Client: The target is a FAS1 domain-containing protein from Lysobacter enzymogenes.

Target sequence: MNANQNSARPALNLADIASSNGSFNVFLQAIDKAGLKELLSGAGPYTILAPTDAAFERLPAGKLDELFKPENKRELADIVNYHVIKGRRTSTQLSKWLSARTANGQEAAIEYSDDKLTIDGATMTSRDMDSSNGILHGIDKVNIPAAAAEKQG

Starting binder: QYRYYLLYRFLYPLFTERYYAALQEEDPEEREFQLRQILRYRPRYYRRFRRNPRLFRRYRRRYYRQNQ

The two are predicted to dock like this:
Amino acid sequence: MNANQNSARPALNLADIASSNGSFNVFLQAIDKAGLKELLSGAGPYTILAPTDAAFERLPAGKLDELFKPENKRELADIVNYHVIKGRRTSTQLSKWLSARTANGQEAAIEYSDDKLTIDGATMTSRDMDSSNGILHGIDKVNIPAAAAEKQG
Amino acid sequence: QYRYYLLYRFLYPLFTERYYAALQEEDPEEREFQLRQILRYRPRYYRRFRRNPRLFRRYRRRYYRQNQ
């Protein structure tokens, strides 16, 4: 028995760890339909805030089916990118930020109190799943980017 | 002078920690973004306390009671 198996843990990428987890099947489908598979298999590094399958069930009836229509691919990609942060960001690092700049170009507010970490109101329920090209965090809500008009002051 | 110290220590308790965390960012664009977020943060009661010292004295008393 030696520790080199832990220290040399192979470079499983974000795609490998997300698929093997079993909780992110709908999010993986969303990434595929948005044409963004390179987020998971590319060089990165990225931090992925992956909603669980249960999080997707909380969307209004019909919303997921609508987003998965080919004509809504751009909107779906905006949503997927709103769950992506550049770089390897641990939950501890994120907890020190007031907001994260997402790949969608919008900011997501971060709150941390009493060991509860939220990103745009979504609670991080599984944290710091490390990989060769980034970090995966599970969240309990699908974050929908706000319309630009609502944020314009 | 003491009311400014109390405002920073209590109303912005993570300022120093967040400031140094931002300075540790290696990517200059990310560092700039994080510093800007900290500098845009305005404690809700800061300006009010400066304009009304009586509120600051009341707040100070509650602060010390809560942090025993």

Consultant: All structures and effects on binding here are a model's predictions, not measurements.

Client: The binder starts without a reliable pose. Evaluate Q34R in helix 2 with Y59I in helix 3: predicted better, worse or equivalent?

Consultant: Worse. The variant has no reliable pose either, so contacts cannot explain why.

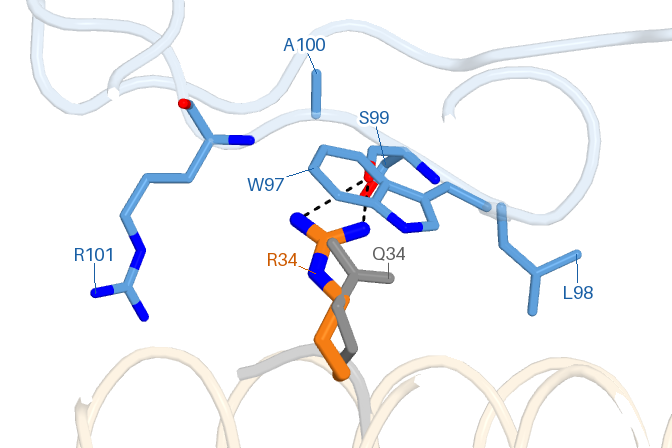
Q34R near target W97, L98 and S99, with the old side chain gray, the new one orange and target residues blue. Dashes in these pictures mark polar contacts in a single prediction; some don't hold up in repeat predictions, and the text doesn't count them.

Client: Is the variant with D27Y in a loop and E29K in helix 2 predicted to bind more strongly?

Consultant: No, more weakly. Two acids are gone, and there is still no dependable pose to interpret.

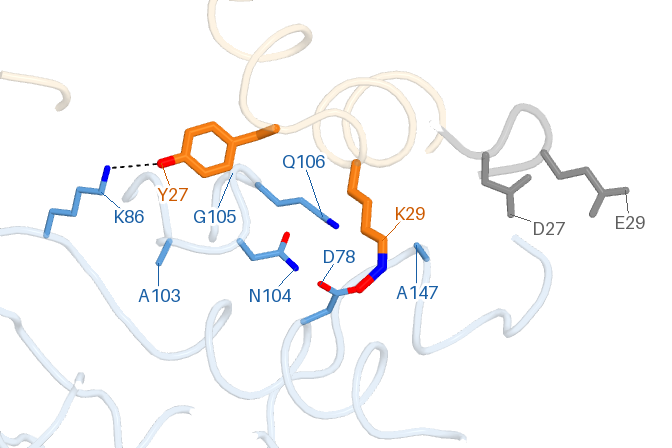
D27Y and E29K with target D78, K86 and N104.

Client: Is D27E with Q34M a predicted gain in affinity?

Consultant: No, a loss. The binder's placement stays uncertain, and the start remains the working design.

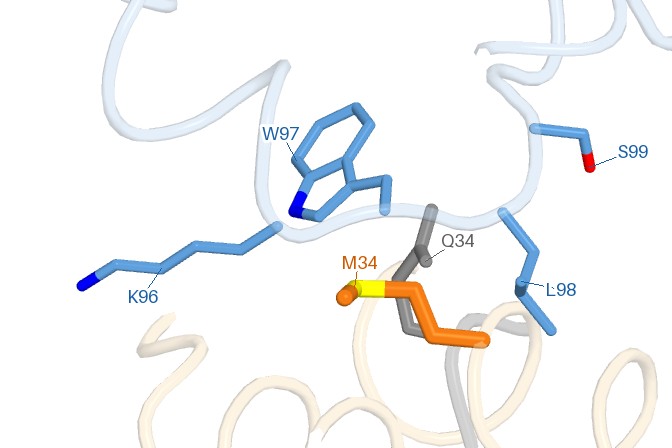
Q34M with target W97, L98 and S99.

Client: Is L14F in helix 1 with R62D in helix 3 predicted to be better, worse or the same?

Consultant: Far better, and a credible pose appears. F14 rests against target L98, while D62 makes no lasting contact. The ring may help seat the helix, or removing a positive charge may ease crowding in this arginine-rich binder. Both edits enter the working design.

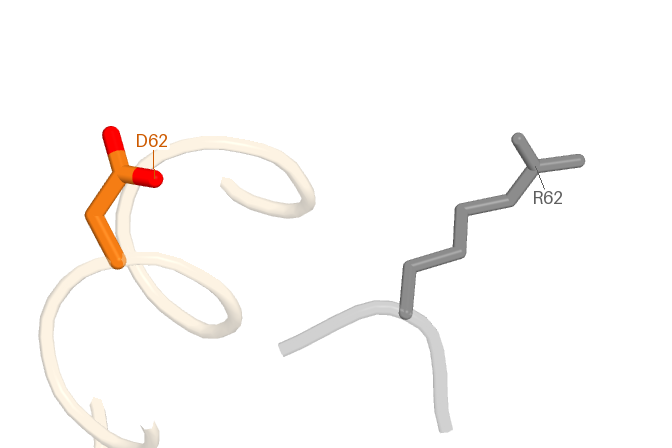
R62D, with no target residue close enough to draw.

Client: Binder F15 lies against target L98, and loop residue E25 forms a salt bridge with target R89. Is F15I with E25W expected to strengthen binding?

Consultant: No, it probably weakens it greatly. The pose becomes unreliable. Shrinking the hydrophobic side chain or losing the charge pair could each be responsible.

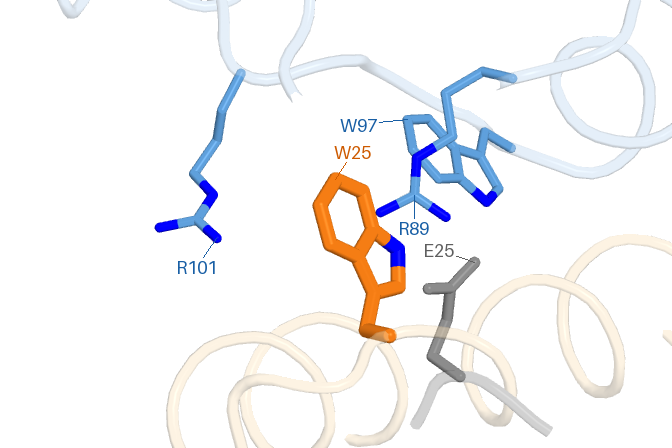
E25W with target R89, W97 and R101.

Client: Binder Q37 hydrogen-bonds to target S99, while Q66 has no stable partner. Evaluate Q37M with Q66R: what is predicted?

Consultant: A better binder. M37 packs against target S99 and E107, and R66 against target Y112. Binder F33 also gains contact with target S99, and Y59 a hydrogen bond to target E111. Long, flexible side chains may fit these strands well, though neither edit can be credited alone. Both are kept.

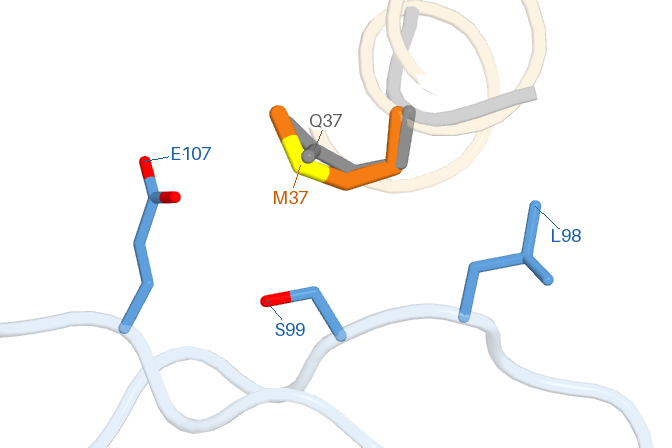
Q37M with target L98, S99 and E107.

Client: Binder F33 covers target S99, A100, R101 and E107. Its neighbor Q34 touches target W97 and hydrogen-bonds to the S99 backbone. Is F33H with Q34F predicted to bind more strongly?

Consultant: No, much more weakly, with no trustworthy pose. Histidine is smaller and more polar than phenylalanine, and the side chain of F34 cannot make glutamine's hydrogen bond. Either could matter.

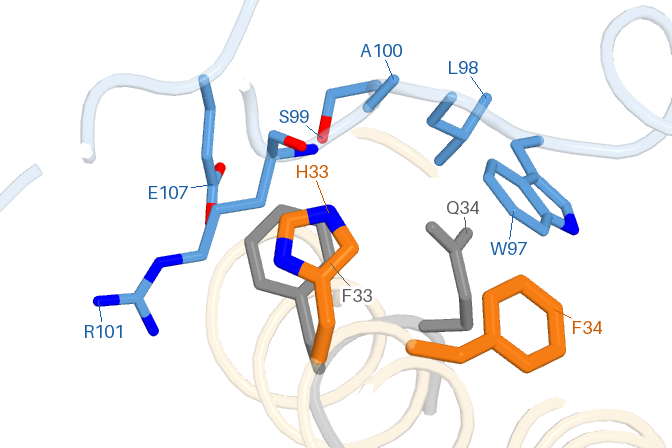
F33H and Q34F with target W97, S99, A100 and R101.

Client: Is F33E, at that same patch, a predicted affinity gain alongside R65E? Binder R65 pairs with target D115.

Consultant: No, a large loss, and the pose becomes uncertain. In the earlier arrangement, the new acids would face target E107 and D115, so repulsion is plausible, on top of losing the ring.

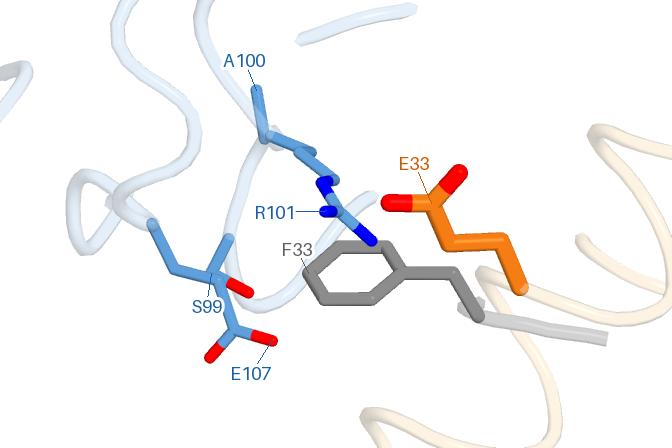
F33E with target S99, A100, R101 and E107.

Client: Binder R3 and Y19 in helix 1 have no steady target contact, and I38 in helix 2 only grazes target L98. Is R3F, Y19R and I38V together predicted to be better, worse or the same?

Consultant: Better, so all three join the working design. F3 and R19 still have no partner, and V38 still grazes L98. The contacts do not explain the gain.

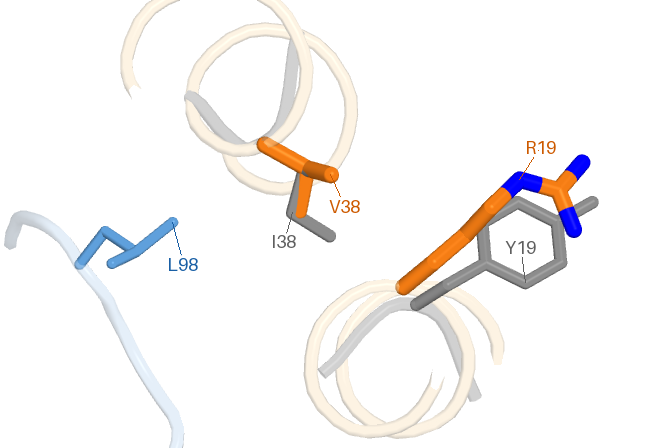
I38V and Y19R, with target L98.

Client: Binder R18 hydrogen-bonds to the backbone of target S95 and lies along K96 and L98. Binder R48 pairs with target E111. Is R18Q with R48E expected to strengthen binding?

Consultant: No, it probably weakens it sharply. Q18 keeps only the L98 contact, and E48 has no partner. Binder F15 and Y59 lose their contacts, although E25 picks up target W97 and D62 target Y112. Glutamine's shorter reach and the reversed charge near E111 are both plausible causes.

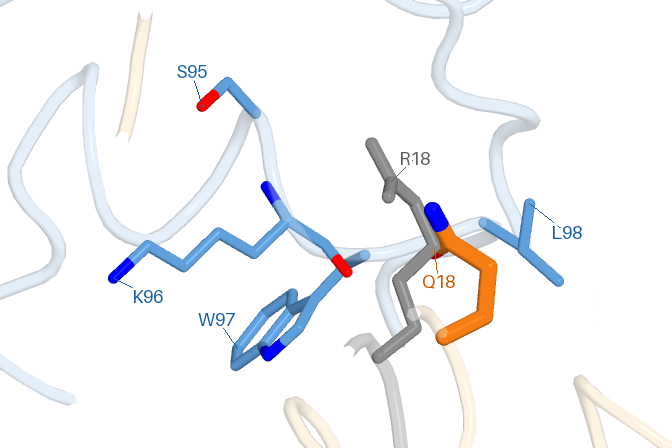
R18Q with target S95, K96 and L98.

Client: Binder D27 pairs with target K86, while E30 touches target W97 and pairs with R101. Evaluate the predicted effect of D27E with E30S.

Consultant: A far worse binder, without a convincing pose. D27E preserves charge, whereas serine gives up both charge and reach. That makes E30S the likelier cause, but D27E also appears in an earlier loss.

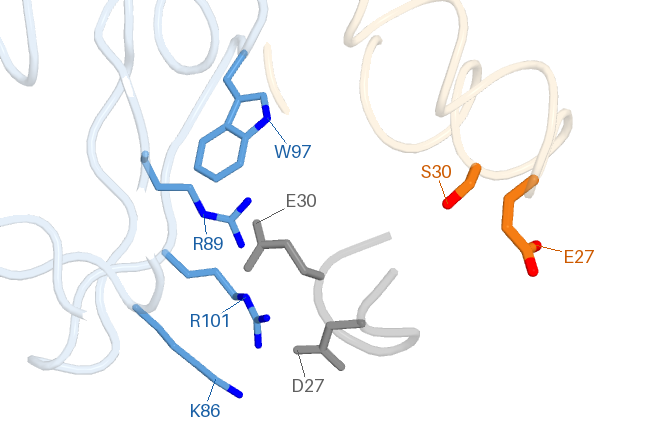
E30S and D27E with target K86, W97 and R101.

Client: Binder R40 forms a salt bridge with target E107. Is R40K predicted to bind more strongly?

Consultant: No, it appears comparable. Lysine keeps the bridge, although binder Y41 loses contact with target S99. Either positive side chain seems to serve. The working design retains R40.

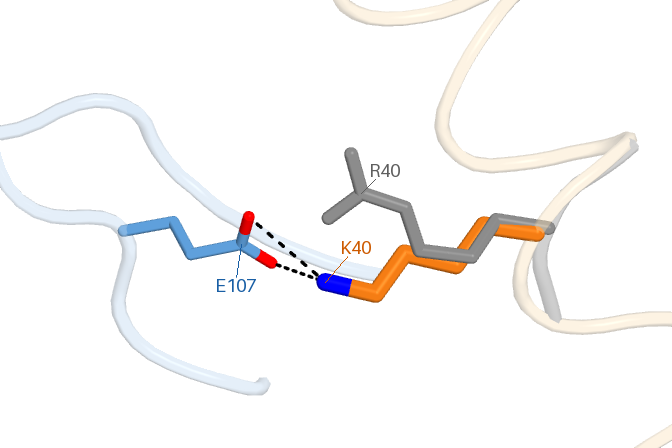
R40K with target E107.

Client: Binder F15 sits against target L98. Is F15L alone a predicted gain in affinity?

Consultant: No, predicted affinity drops steeply. Leucine only brushes L98. Being hydrophobic seems insufficient here: the ring's reach and broad face probably matter, which also fits the loss in the trial containing F15I.

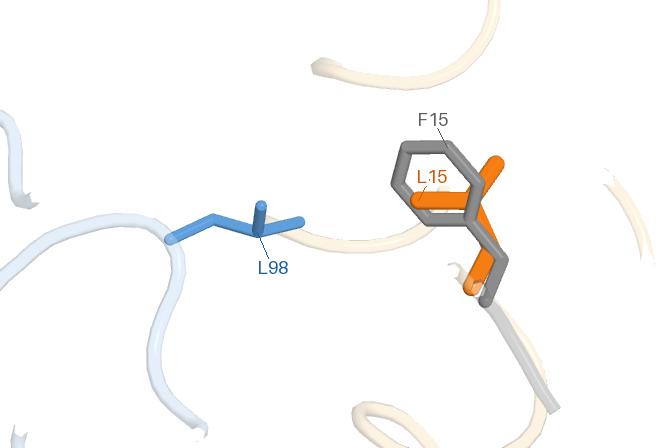
F15L with target L98.

Client: Binder Q34 contacts target W97 and the S99 backbone. Is Q34K predicted to be better, worse or the same?

Consultant: Far worse, and the pose is no longer dependable. Glutamine's neutral amide can both donate and accept hydrogen bonds, and probably suits this backbone site in a way lysine cannot. The variants carrying arginine, methionine or phenylalanine here also fare worse, though each has another edit.

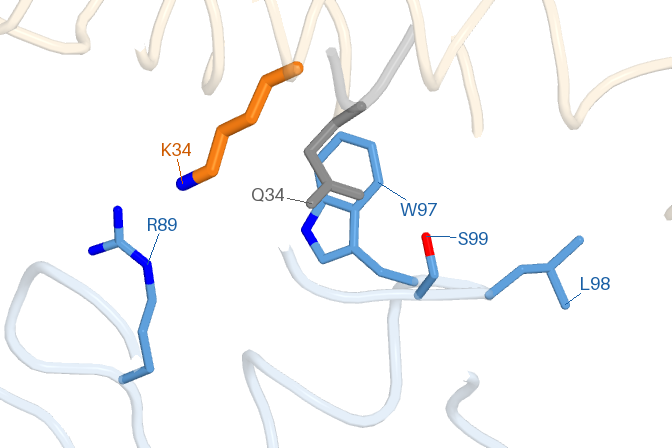
Q34K with target W97, L98 and S99.

Client: Binder P13, in helix 1, has no lasting target contact. Is P13D expected to strengthen binding?

Consultant: Yes, likely, and it enters the working design. D13 has no partner either, and binder D62 loses a hydrogen bond to target S113, so contacts offer no explanation. Removing proline may steady the helix carrying F15 and R18, or the acid may offset the binder's positive charge.

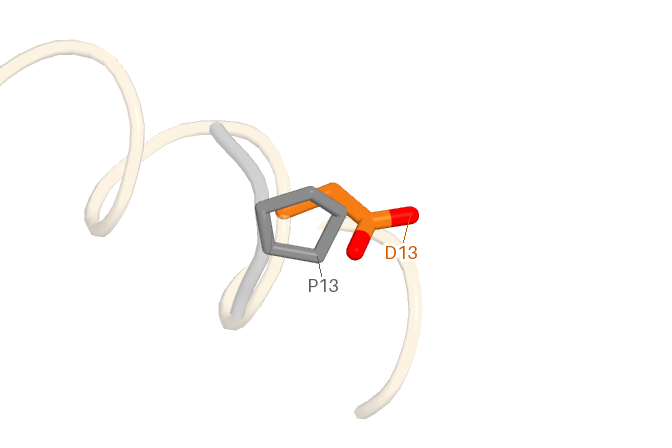
P13D, with no target residue close enough to draw.

Client: Binder F33 spans target S99 to R101 and E107, and R66 rests on target Y112. Evaluate F33R with R66K: what is predicted?

Consultant: A far worse binder, despite new polar contacts. R33 hydrogen-bonds to target S99, pairs with E107 and still touches A100 and R101, while K66 pairs with target D115 instead of touching Y112. Binder M37 shifts from target S99 to L98, which V38 also packs against. However, binder E30 loses its bridge to target R101, and Q34 its backbone bond. The new bonds may not repay the disruption of their neighbors.

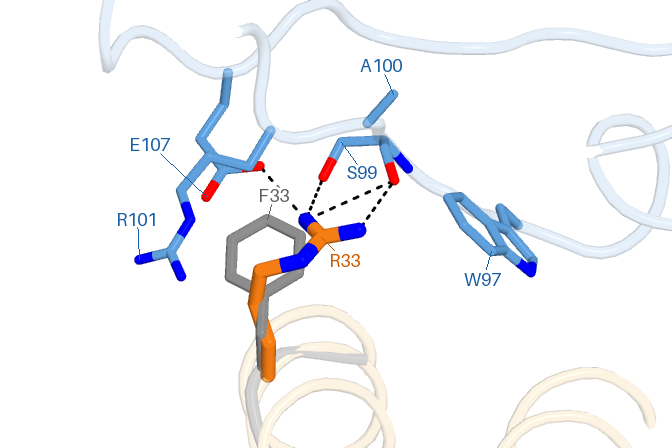
F33R with target S99, A100, R101 and E107.

Client: Binder R18 holds target S95, K96 and L98, E29 pairs with target R101, and Q34 meets target W97 and S99. Is the R18Y, E29M and Q34S variant predicted to bind more strongly?

Consultant: No, far more weakly, with no reliable pose. The edits put two backbone hydrogen bonds and a salt bridge at risk together, so none can be singled out.

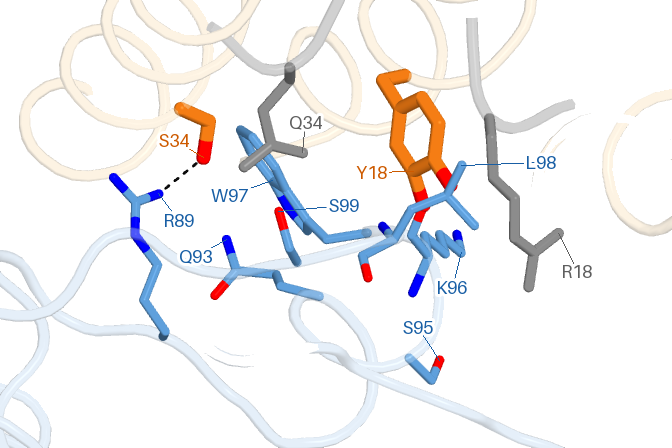
R18Y and Q34S with target S95, K96, W97 and S99.

Client: Binder F14 now only skims target L98, R18 bonds to the target's S95 backbone, and Y59 bonds to target E111 and touches S113. Is F14R, R18Q and Y59A together a predicted affinity gain?

Consultant: No, a large loss. R14 still skims L98, Q18 touches L98 and bonds to the target's K96 backbone instead, and A59 has no partner. New contacts from binder D27 to target K86 and from M37 to target E107 apparently do not compensate. Shortening positions 18 and 59 may cost too much contact, though F14R could contribute.

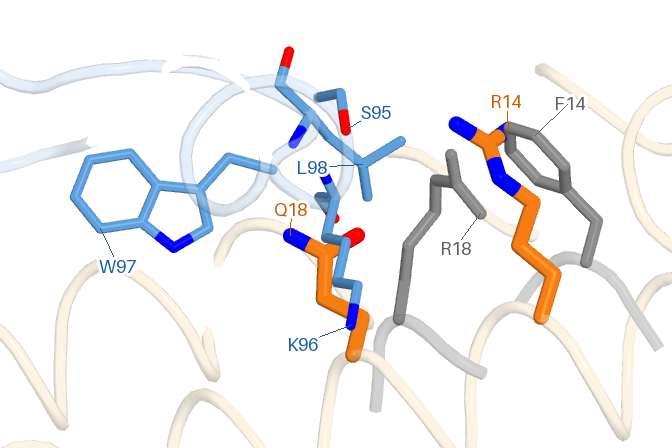
R18Q and F14R with target S95, K96 and L98.

Client: Which design is best overall?

Consultant: The working design carrying R3F, P13D, L14F, Y19R, Q37M, I38V, R62D and Q66R. It has a confident modelled interface and is predicted to bind far better than the start.

Final sequence: QYFYYLLYRFLYDFFTERRYAALQEEDPEEREFQLRMVLRYRPRYYRRFRRNPRLFRRYRRDYYRRNQ

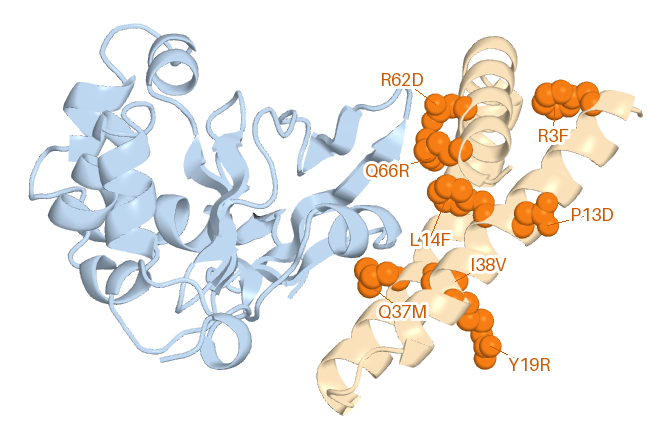
The final complex, with the target pale blue, the binder pale orange and side chains that differ from the start as orange spheres.

Client: What does this target want from a binder?

Consultant: The predictions favor aromatic cover around target L98, supplied by binder F15, Y41 and Y45, with F33 and M37 against the adjoining strand. They favor binder R18 and Q34 for hydrogen bonds to the target backbone at S95 and S99. The clearest evidence is for F15 and Q34, where single edits cause large predicted losses.

Around that core, the modelled charges are largely complementary. Binder E17 meets target K96, E25 meets R89, and E29 and E30 meet R101. Binder R40, R48 and R65 meet target E107, E111 and D115, with lysine comparable at position 40. Binder Y59 and R66 extend the interface across target E111 to S113. Binder D62 bonds to the target's D114 backbone but sits near the like charges of D114 and D115, so it may not be ideal.

The predictions argue against proline at binder position 13, a smaller side chain at 15 and replacing Q34. Less firmly, because those edits come in combinations, they disfavor polar replacements for F33, shortening R18, and removing or reversing the paired charges.